# Design review: a nanobody against a Bacillota phosphoesterase

The target is a phosphoesterase from Bacillota.

Target sequence: MRVGIFSDIHGNKYALEEALIKMDEKRIDVNIFCGDAIGYYYYHNEVINILRNMKDIICVLGNHDKMFIDIIDKKRDAKSYFEKYGSSIYKFLNSITEENIYFLRSLPVERNILIDDLKIKIIHGSPWKPIDEYVYPNSDFSRYSHVDFDYVFQGHTHYPMIVKQGNCEIINPGSIGQPRDGGFPSFVVFDTSKKLFEFVSFEYNIDQLLEDIQRVGGEPIYLSNVLRRPLNEK

Starting nanobody, numbered sequentially along the chain: QVQLVESGGGLVQAGGSLRLSCAASGITFSDAVMAWYRQDPGKQRALVARIFSLGSTKYDDSVKGRFTISRDNAKNTVHLQMNSLKPEDTAVYYCNAFDPSTLRRYWGQGTQVTVSS

The predicted pose of the binder on its target:
Amino acid sequence: MRVGIFSDIHGNKYALEEALIKMDEKRIDVNIFCGDAIGYYYYHNEVINILRNMKDIICVLGNHDKMFIDIIDKKRDAKSYFEKYGSSIYKFLNSITEENIYFLRSLPVERNILIDDLKIKIIHGSPWKPIDEYVYPNSDFSRYSHVDFDYVFQGHTHYPMIVKQGNCEIINPGSIGQPRDGGFPSFVVFDTSKKLFEFVSFEYNIDQLLEDIQRVGGEPIYLSNVLRRPLNEK
Amino acid sequence: QVQLVESGGGLVQAGGSLRLSCAASGITFSDAVMAWYRQDPGKQRALVARIFSLGSTKYDDSVKGRFTISRDNAKNTVHLQMNSLKPEDTAVYYCNAFDPSTLRRYWGQGTQVTVSS
Repeated sequence: MRVGIFSDIHGNKYALEEALIKMDEKRIDVNIFCGDAIGYYYYHNEVINILRNMKDIICVLGNHDKMFIDIIDKKRDAKSYFEKYGSSIYKFLNSITEENIYFLRSLPVERNILIDDLKIKIIHGSPWKPIDEYVYPNSDFSRYSHVDFDYVFQGHTHYPMIVKQGNCEIINPGSIGQPRDGGFPSFVVFDTSKKLFEFVSFEYNIDQLLEDIQRVGGEPIYLSNVLRRPLNEK
Repeated sequence: QVQLVESGGGLVQAGGSLRLSCAASGITFSDAVMAWYRQDPGKQRALVARIFSLGSTKYDDSVKGRFTISRDNAKNTVHLQMNSLKPEDTAVYYCNAFDPSTLRRYWGQGTQVTVSS
């Protein structure tokens, strides 16, 4: 079985469409989405519509997904989100459909599944803090020696990684919408019969998103600068 | 049912122009990724140009600067303006639609383009 693993779209429909074309070329049977459909960039309904209508997909809730729901529920202040992450929260509040709010509310913070007798945990952060914990490639993985899973798929850091600890492999597919490691957007193809992971990097028309950011105006400079990072200098 | 209907092919002299059109029905056209492919005898179909749902484009290197892909979401049509045509551009051209929600690809019947020297 061929499994497509991706994460951290952040409302970047441009990168998502390129990724999906590449995934179709890789003959993916099942998709796993490790959270953060929204936040930072602007195409919330468009991204959620795609995810909600995809056949054979498993989705979990990311921290930006949760922050937007918490703002609807008045548990978090929209102005505080705006000041830290930019104006996308206000576009969300003005344009998000009830159907897509319902979809986000339906997402679990974690999923435990079996694929071809392989035990897989799917989360955004870590098994201990599924929403918020950052697990970077240089983190301490000693805690993973005691998890009862063959694989842990996670996101949140926007850093692609594969780490083996004891009998567990920890995979982060990187970010579709906002890579932070200085590379291009990426996803992972997992061949369950061969137990092989392939990282797939791709380019998209980033200039169109950069134009959107400029047109909005007054956004944190990070929204543009993170997209322009070169490999090792980007 | 999804249907893609090509038109605008034919015979043209080298250096001339053609405009291919593809009318789409049975899909949410504004969400589709549209493309033109070509097929040479005995070969697999090859990408010529692609236009994404929000208007960004990609071109095969052999056609950059000569061909322009465009879309009209109001009319559910995609076009390929083919300028400075060469005998090497002779092929059957296919309209393609990719629906990102279903991960399905749809093909037209093809239209012959023949460029004479």

All structures and binding outcomes here are computed predictions, and none has been measured.

## CDR2 and CDR3 around target Leu20, Ile21 and Asp24

The prediction is that p.Ser56Asn/p.Leu103Phe strengthens binding over the starting design. In CDR3, Leu103 rests on target Leu20, while the larger Phe103 also reaches target Asp24 and Ile28. In CDR2, Ser56 touches target Asn205 and makes a backbone hydrogen bond to Gln208, whereas Asn56 lies against target Tyr14 and Gln208.

Binder Ser101 gains a hydrogen bond to the backbone of target Ile50, and binder Leu54 loses its backbone bond to target Gln208. Broader packing may explain the gain, but neither replacement can be credited alone. Both are carried forward as the current lead.

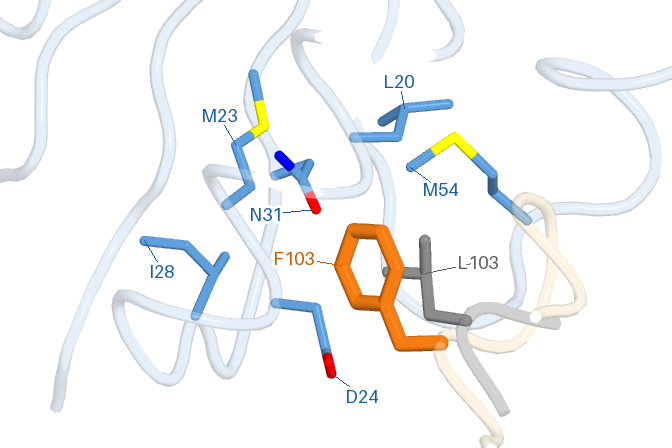
The p.Leu103Phe replacement, with the old side chain gray, the new one orange, and target residues including Leu20, Asp24 and Ile28 blue. The close-ups each come from a single predicted structure, whose polar contacts are dashed; the discussion ignores those that don't recur across predictions.

In the p.Arg50Trp/p.Asn56Met variant, the binder's predicted hold on the target is far weaker than the current lead's. The replacements remove Arg50, which lies on target Ile21, and Asn56, beside target Tyr14 and Gln208. The variant cannot be placed reliably, so its contacts are unknown. A rigid indole may fit poorly where a flexible arginine sits, though the methionine could also contribute.

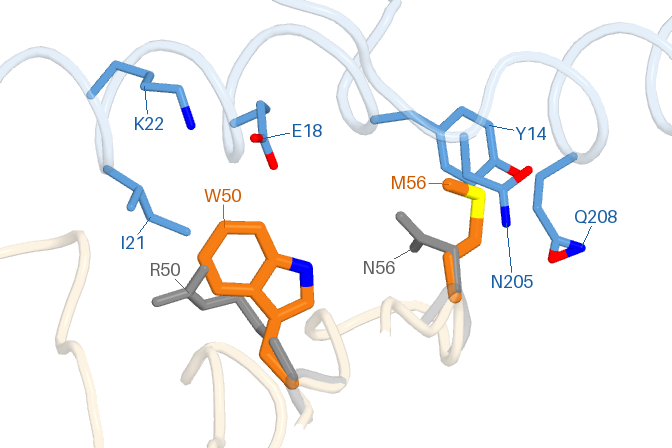
The p.Arg50Trp/p.Asn56Met variant laid onto the lead's pose, near target Tyr14, Ile21 and Gln208.

Following p.Phe103Asp, the target is expected to be bound far worse than by the current lead. No dependable binding geometry emerges. Binder Phe103 covers target Leu20, Asp24 and Ile28, so an aspartate here would bring a negative charge up to hydrophobic side chains and another carboxylate. Repulsion and the cost of shedding water are plausible causes.

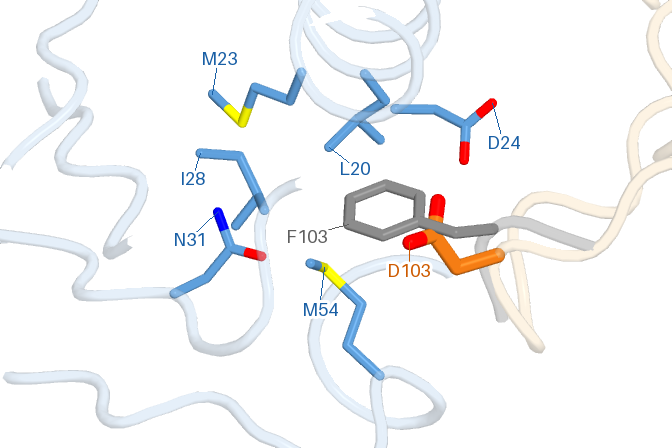
The p.Phe103Asp replacement overlaid on the lead's pose, beside target Leu20, Asp24 and Ile28.

## CDR2 at target Lys13, Glu17 and Glu18, with CDR3 partners

Modelling suggests that p.Ser53Tyr/p.Phe98Tyr greatly weakens binding. In the current lead, Ser53 hydrogen-bonds to target Lys13 and Glu17, and binder Phe98 sits against target Leu20, Ile21 and Asp24. The variant has no trustworthy pose. Tyrosine could crowd the serine's compact polar site or add an unwelcome hydroxyl at position 98, and this pair does not separate the two effects.

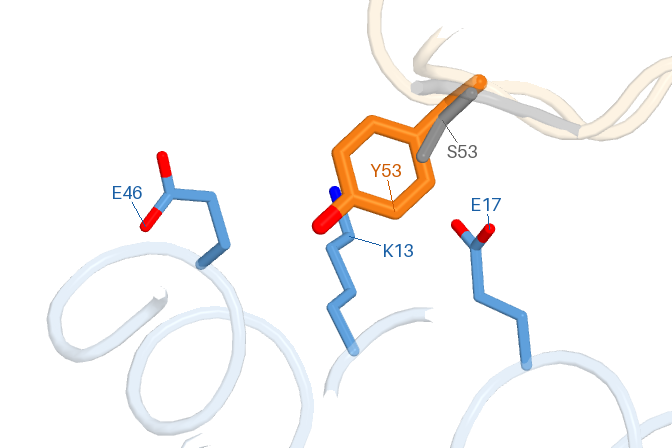
The p.Ser53Tyr replacement overlaid on the lead's pose, with target Lys13, Glu17 and Glu46.

In the p.Ser53Lys/p.Ser101Lys variant, the modelled hold on the target is much weaker. Both binder serines make hydrogen bonds in the current lead, Ser53 to target Lys13 and Glu17 and Ser101 to the backbone of target Ile50. Long, charged lysines probably cannot reproduce these short links, although the complex is too uncertain to show what they do instead.

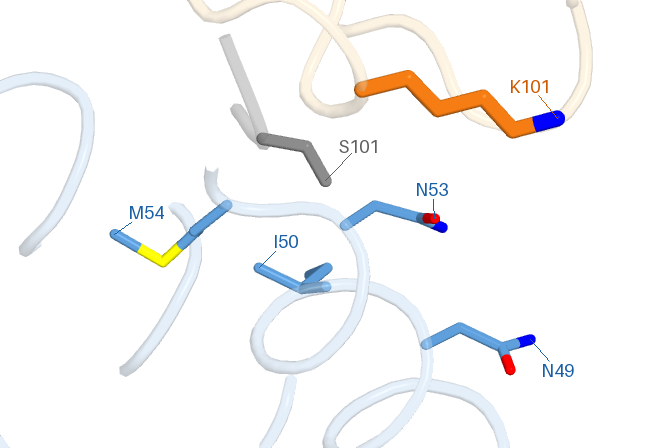
The p.Ser101Lys replacement laid onto the lead's pose, near target Ile50 and Asn53.

Following p.Asn56Ser/p.Lys58Asp, the target is predicted to be bound far worse than by the current lead, with no settled pose. Binder Lys58 forms a salt bridge with target Glu18, despite lying close to target Lys22. Aspartate would leave two acids near each other. Since the starting design accommodates Ser56, the charge reversal is the likelier cause.

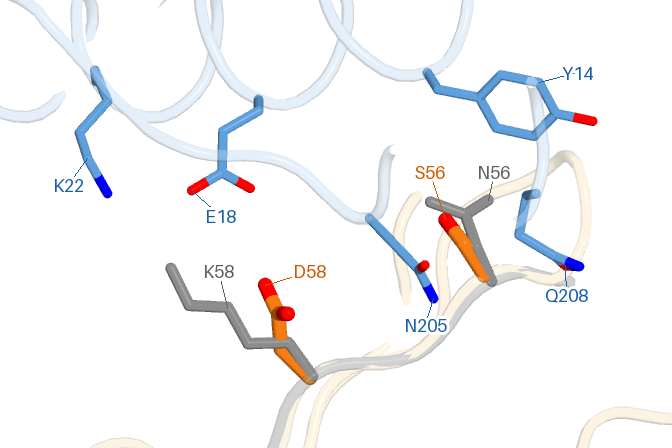
The p.Asn56Ser/p.Lys58Asp variant overlaid on the lead's pose, with target Tyr14, Glu18, Lys22 and Gln208.

## Packing at target Tyr14, Leu20 and Ile21

The expectation is that p.Leu54Met/p.Phe98Trp weakens binding. Binder Met54 keeps the leucine's contacts with target Lys13, Tyr14 and Tyr43. Binder Trp98 keeps those of the phenylalanine and adds a hydrogen bond to target Asp24. CDR3 gains some further packing, but binder Val33 leaves target Ile21, and binder Asn56 leaves target Tyr14 and Gln208. The new side chains may shift how the nanobody sits, helping one loop at the expense of the others.

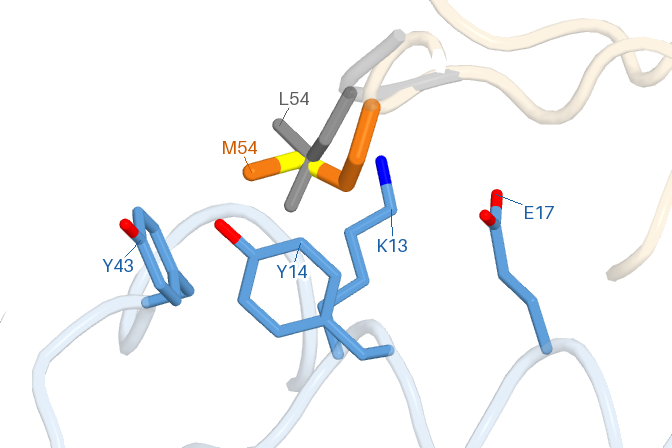
The p.Leu54Met replacement among target Lys13, Tyr14, Glu17 and Tyr43.

In the p.Phe98Tyr variant, the computed hold on the target is far weaker. A single added hydroxyl leaves the nanobody without a reliable placement, which would be enough to account for the earlier double tyrosine result. The ring's site against target Leu20, Ile21 and Asp24 may offer neither room nor a well-placed partner for a polar tip.

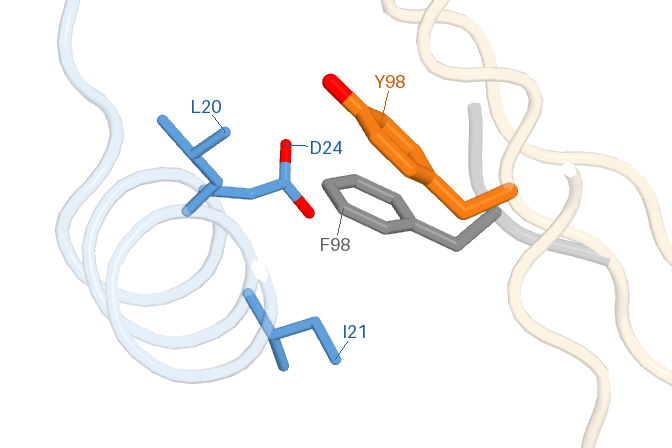
The p.Phe98Tyr replacement laid onto the lead's pose, against target Leu20, Ile21 and Asp24.

Following p.Asn56Ser/p.Pro100Val, the target is expected to be bound about as well as by the current lead. Binder Ser56 trades contact with target Tyr14 for Asn205, and the backbone hydrogen bonds from binder positions 54 and 56 to target Gln208 return. Binder Val100 touches target Ile50 as well as the proline's partner, Leu20. These exchanges bring no clear net benefit, and neither replacement is kept.

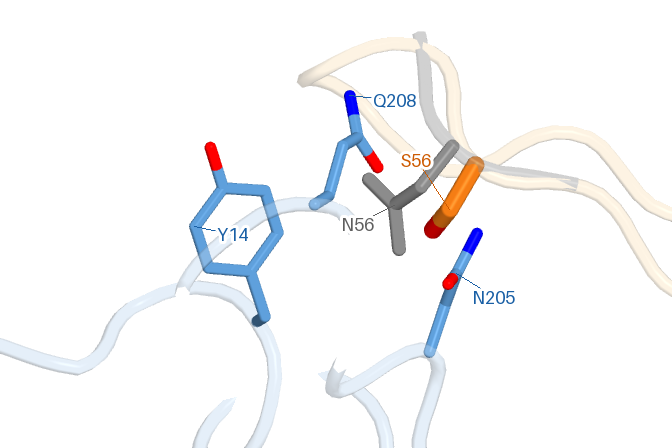
The p.Asn56Ser replacement beside target Tyr14, Asn205 and Gln208.

## CDR3 beside target Asp24

The prediction is that p.Phe103Gln strengthens binding. Where Phe103 presses on target Leu20, Asp24 and Ile28, Gln103 only grazes target Leu20, Met23, Asp24, Asn31 and Met54. Binder Pro100 also moves from target Leu20 to Ile50. The contacts do not readily explain the gain, though a neutral, flexible amide may suit this partly polar surface. This variant becomes the current lead, carrying Asn56 and Gln103.

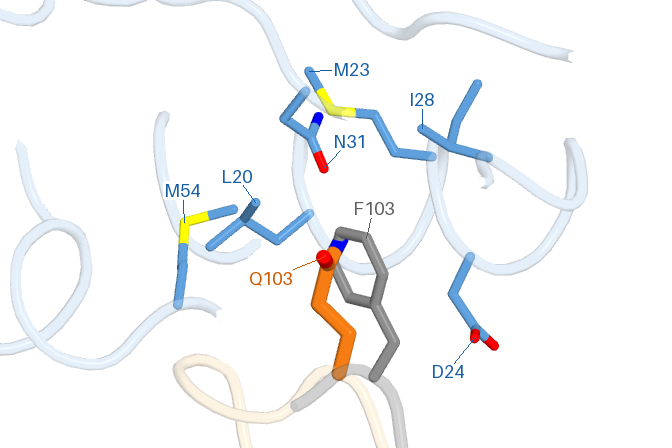
The p.Phe103Gln replacement with target Leu20, Met23, Asp24, Ile28, Asn31 and Met54.

In the p.Arg105Glu variant, the predicted hold on the target is far weaker. Binder Arg105 forms a salt bridge with target Asp24, and glutamate would turn that attraction into repulsion. This is a likely explanation, although the variant yields no credible pose in which to check it.

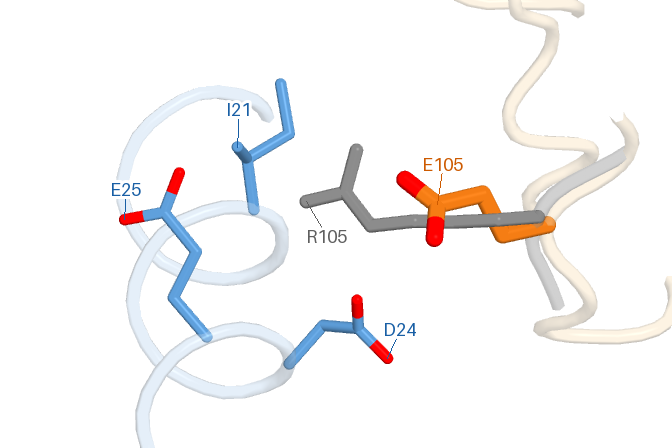
The p.Arg105Glu replacement overlaid on the lead's pose, near target Ile21, Asp24 and Glu25.

Following p.Lys58Glu/p.Arg105His, modelled binding is far worse than with the current lead. Binder Glu58 sits near the like charge of target Glu18, where lysine makes a salt bridge. Binder His105 exchanges the arginine's salt bridge to target Asp24 for a hydrogen bond, and binder Val33 loses target Ile21. The opposed acids look more damaging, but the pair alone cannot establish that.

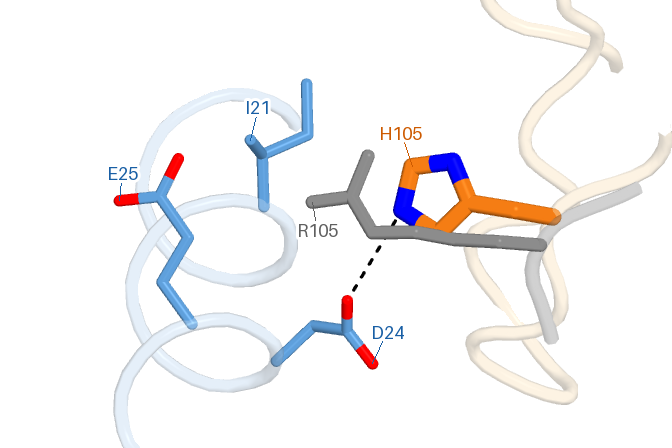
The p.Arg105His replacement near target Ile21, Asp24 and Glu25.

## The CDR2 edge near target Asn205

Modelling suggests that p.Thr57Tyr leaves binding essentially unchanged. Threonine and tyrosine alike only brush target Asn205, so the larger ring seems to find little to engage. The current lead keeps Thr57.

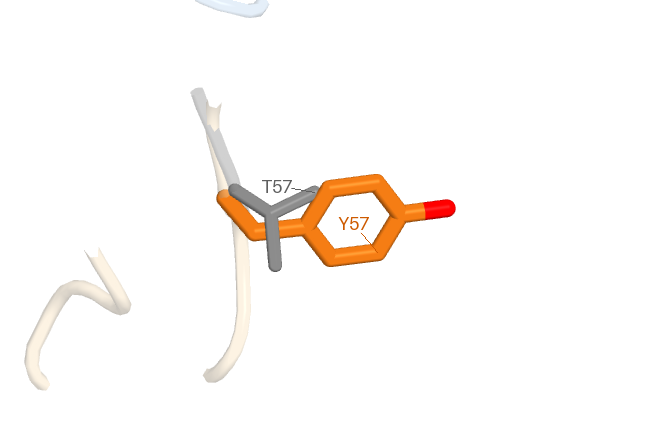
The p.Thr57Tyr replacement, with no target residue close enough to be drawn.

## CDR3 across the target helices, and CDR1

In the p.Phe98Tyr/p.Pro100Ile variant, the computed hold on the target is much weaker. Binder Tyr98 retains target Ile21 and Asp24 but loses Leu20, while binder Ile100 reaches target Leu20 in addition to Ile50. Binder Val33, Phe52 and Ser101 lose their packing against target Glu17, Ile21 and Asn53, respectively. The result agrees with that of Tyr98 alone, and the isoleucine does not rescue it.

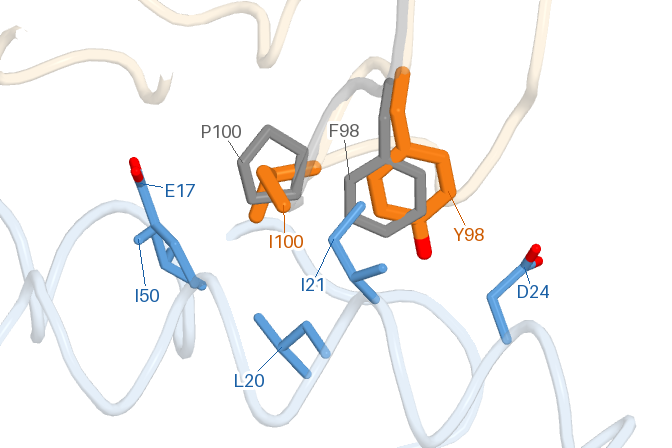
The p.Phe98Tyr/p.Pro100Ile variant against target Leu20, Ile21, Asp24 and Ile50.

Following p.Ala32Tyr/p.Arg105His, the target is predicted to be bound better than by the current lead. Position 32 in CDR1 makes no lasting target contact as either residue. Binder His105 again hydrogen-bonds to target Asp24 in place of the salt bridge, and binder Val33 again loses target Ile21. These contacts do not explain the gain, and neither replacement is tested alone. Histidine is evidently acceptable here, which points further to Glu58 in the earlier pair. Both replacements join the current lead.

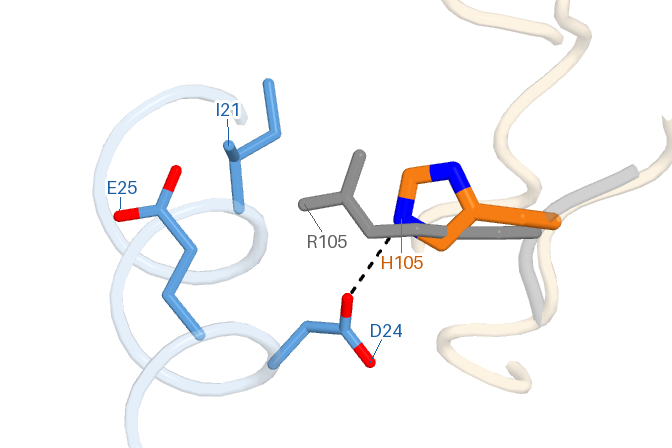
The p.Arg105His replacement beside target Ile21, Asp24 and Glu25.

The expectation is that p.Phe98Leu/p.Ser101Tyr greatly weakens binding. No convincing complex is obtained. Leucine may cover target Leu20 and Ile21 less fully than the binder's phenyl ring, and tyrosine is unlikely to preserve the serine's hydrogen bond to the backbone of target Ile50. Either could be responsible, and the current lead stands.

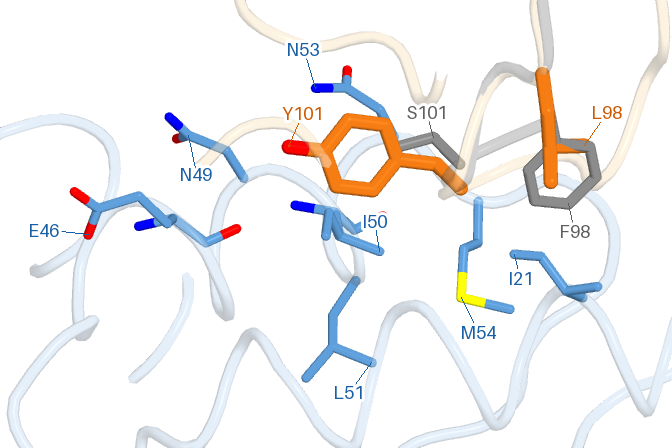
The p.Phe98Leu/p.Ser101Tyr variant laid onto the lead's pose, near target Ile21, Ile50 and Asn53.

## The whole interface

The best design is p.Ala32Tyr/p.Ser56Asn/p.Leu103Gln/p.Arg105His relative to the start. It is predicted to bind far better than the starting nanobody, with a confidently modelled interface.

Final sequence: QVQLVESGGGLVQAGGSLRLSCAASGITFSDYVMAWYRQDPGKQRALVARIFSLGNTKYDDSVKGRFTISRDNAKNTVHLQMNSLKPEDTAVYYCNAFDPSTQRHYWGQGTQVTVSS

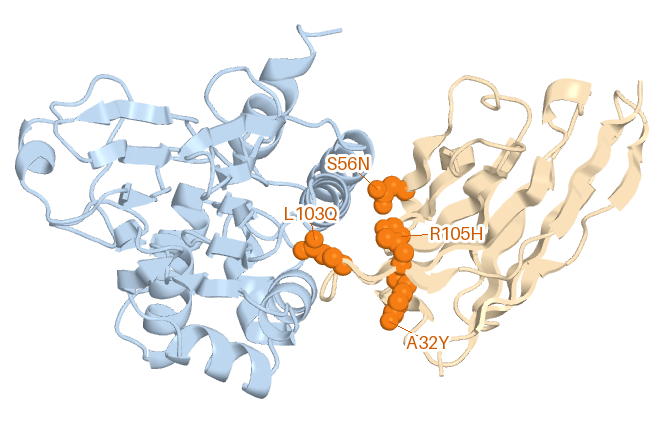
The final complex, with the target pale blue, the binder pale orange and the side chains that differ from the start as orange spheres.

The predictions favor an interface carried by CDR2 and CDR3. In CDR2, the small Ser53 hydrogen-bonds to target Lys13 and Glu17, and the positive Lys58 pairs with target Glu18. Binder Val33, Arg50 and Phe52 together cover target Glu17, Glu18 and Ile21, while binder Leu54 and Asn56 meet target Tyr14.

In CDR3, they favor phenylalanine at 98 against target Leu20 and Ile21, and a small hydrogen-bonding residue at 101. Near target Asp24, they favor a neutral amide at binder position 103 and a hydrogen-bond donor at 105. Binder positions 56, 57 and 100 appear to allow some variation.

The clearest things to avoid in these predictions are tyrosine at binder position 98 and acids at 103 or 105. On the less direct evidence of paired replacements, they also disfavor acids at 58, tryptophan at 50, leucine or tryptophan at 98, and large side chains at 53 and 101.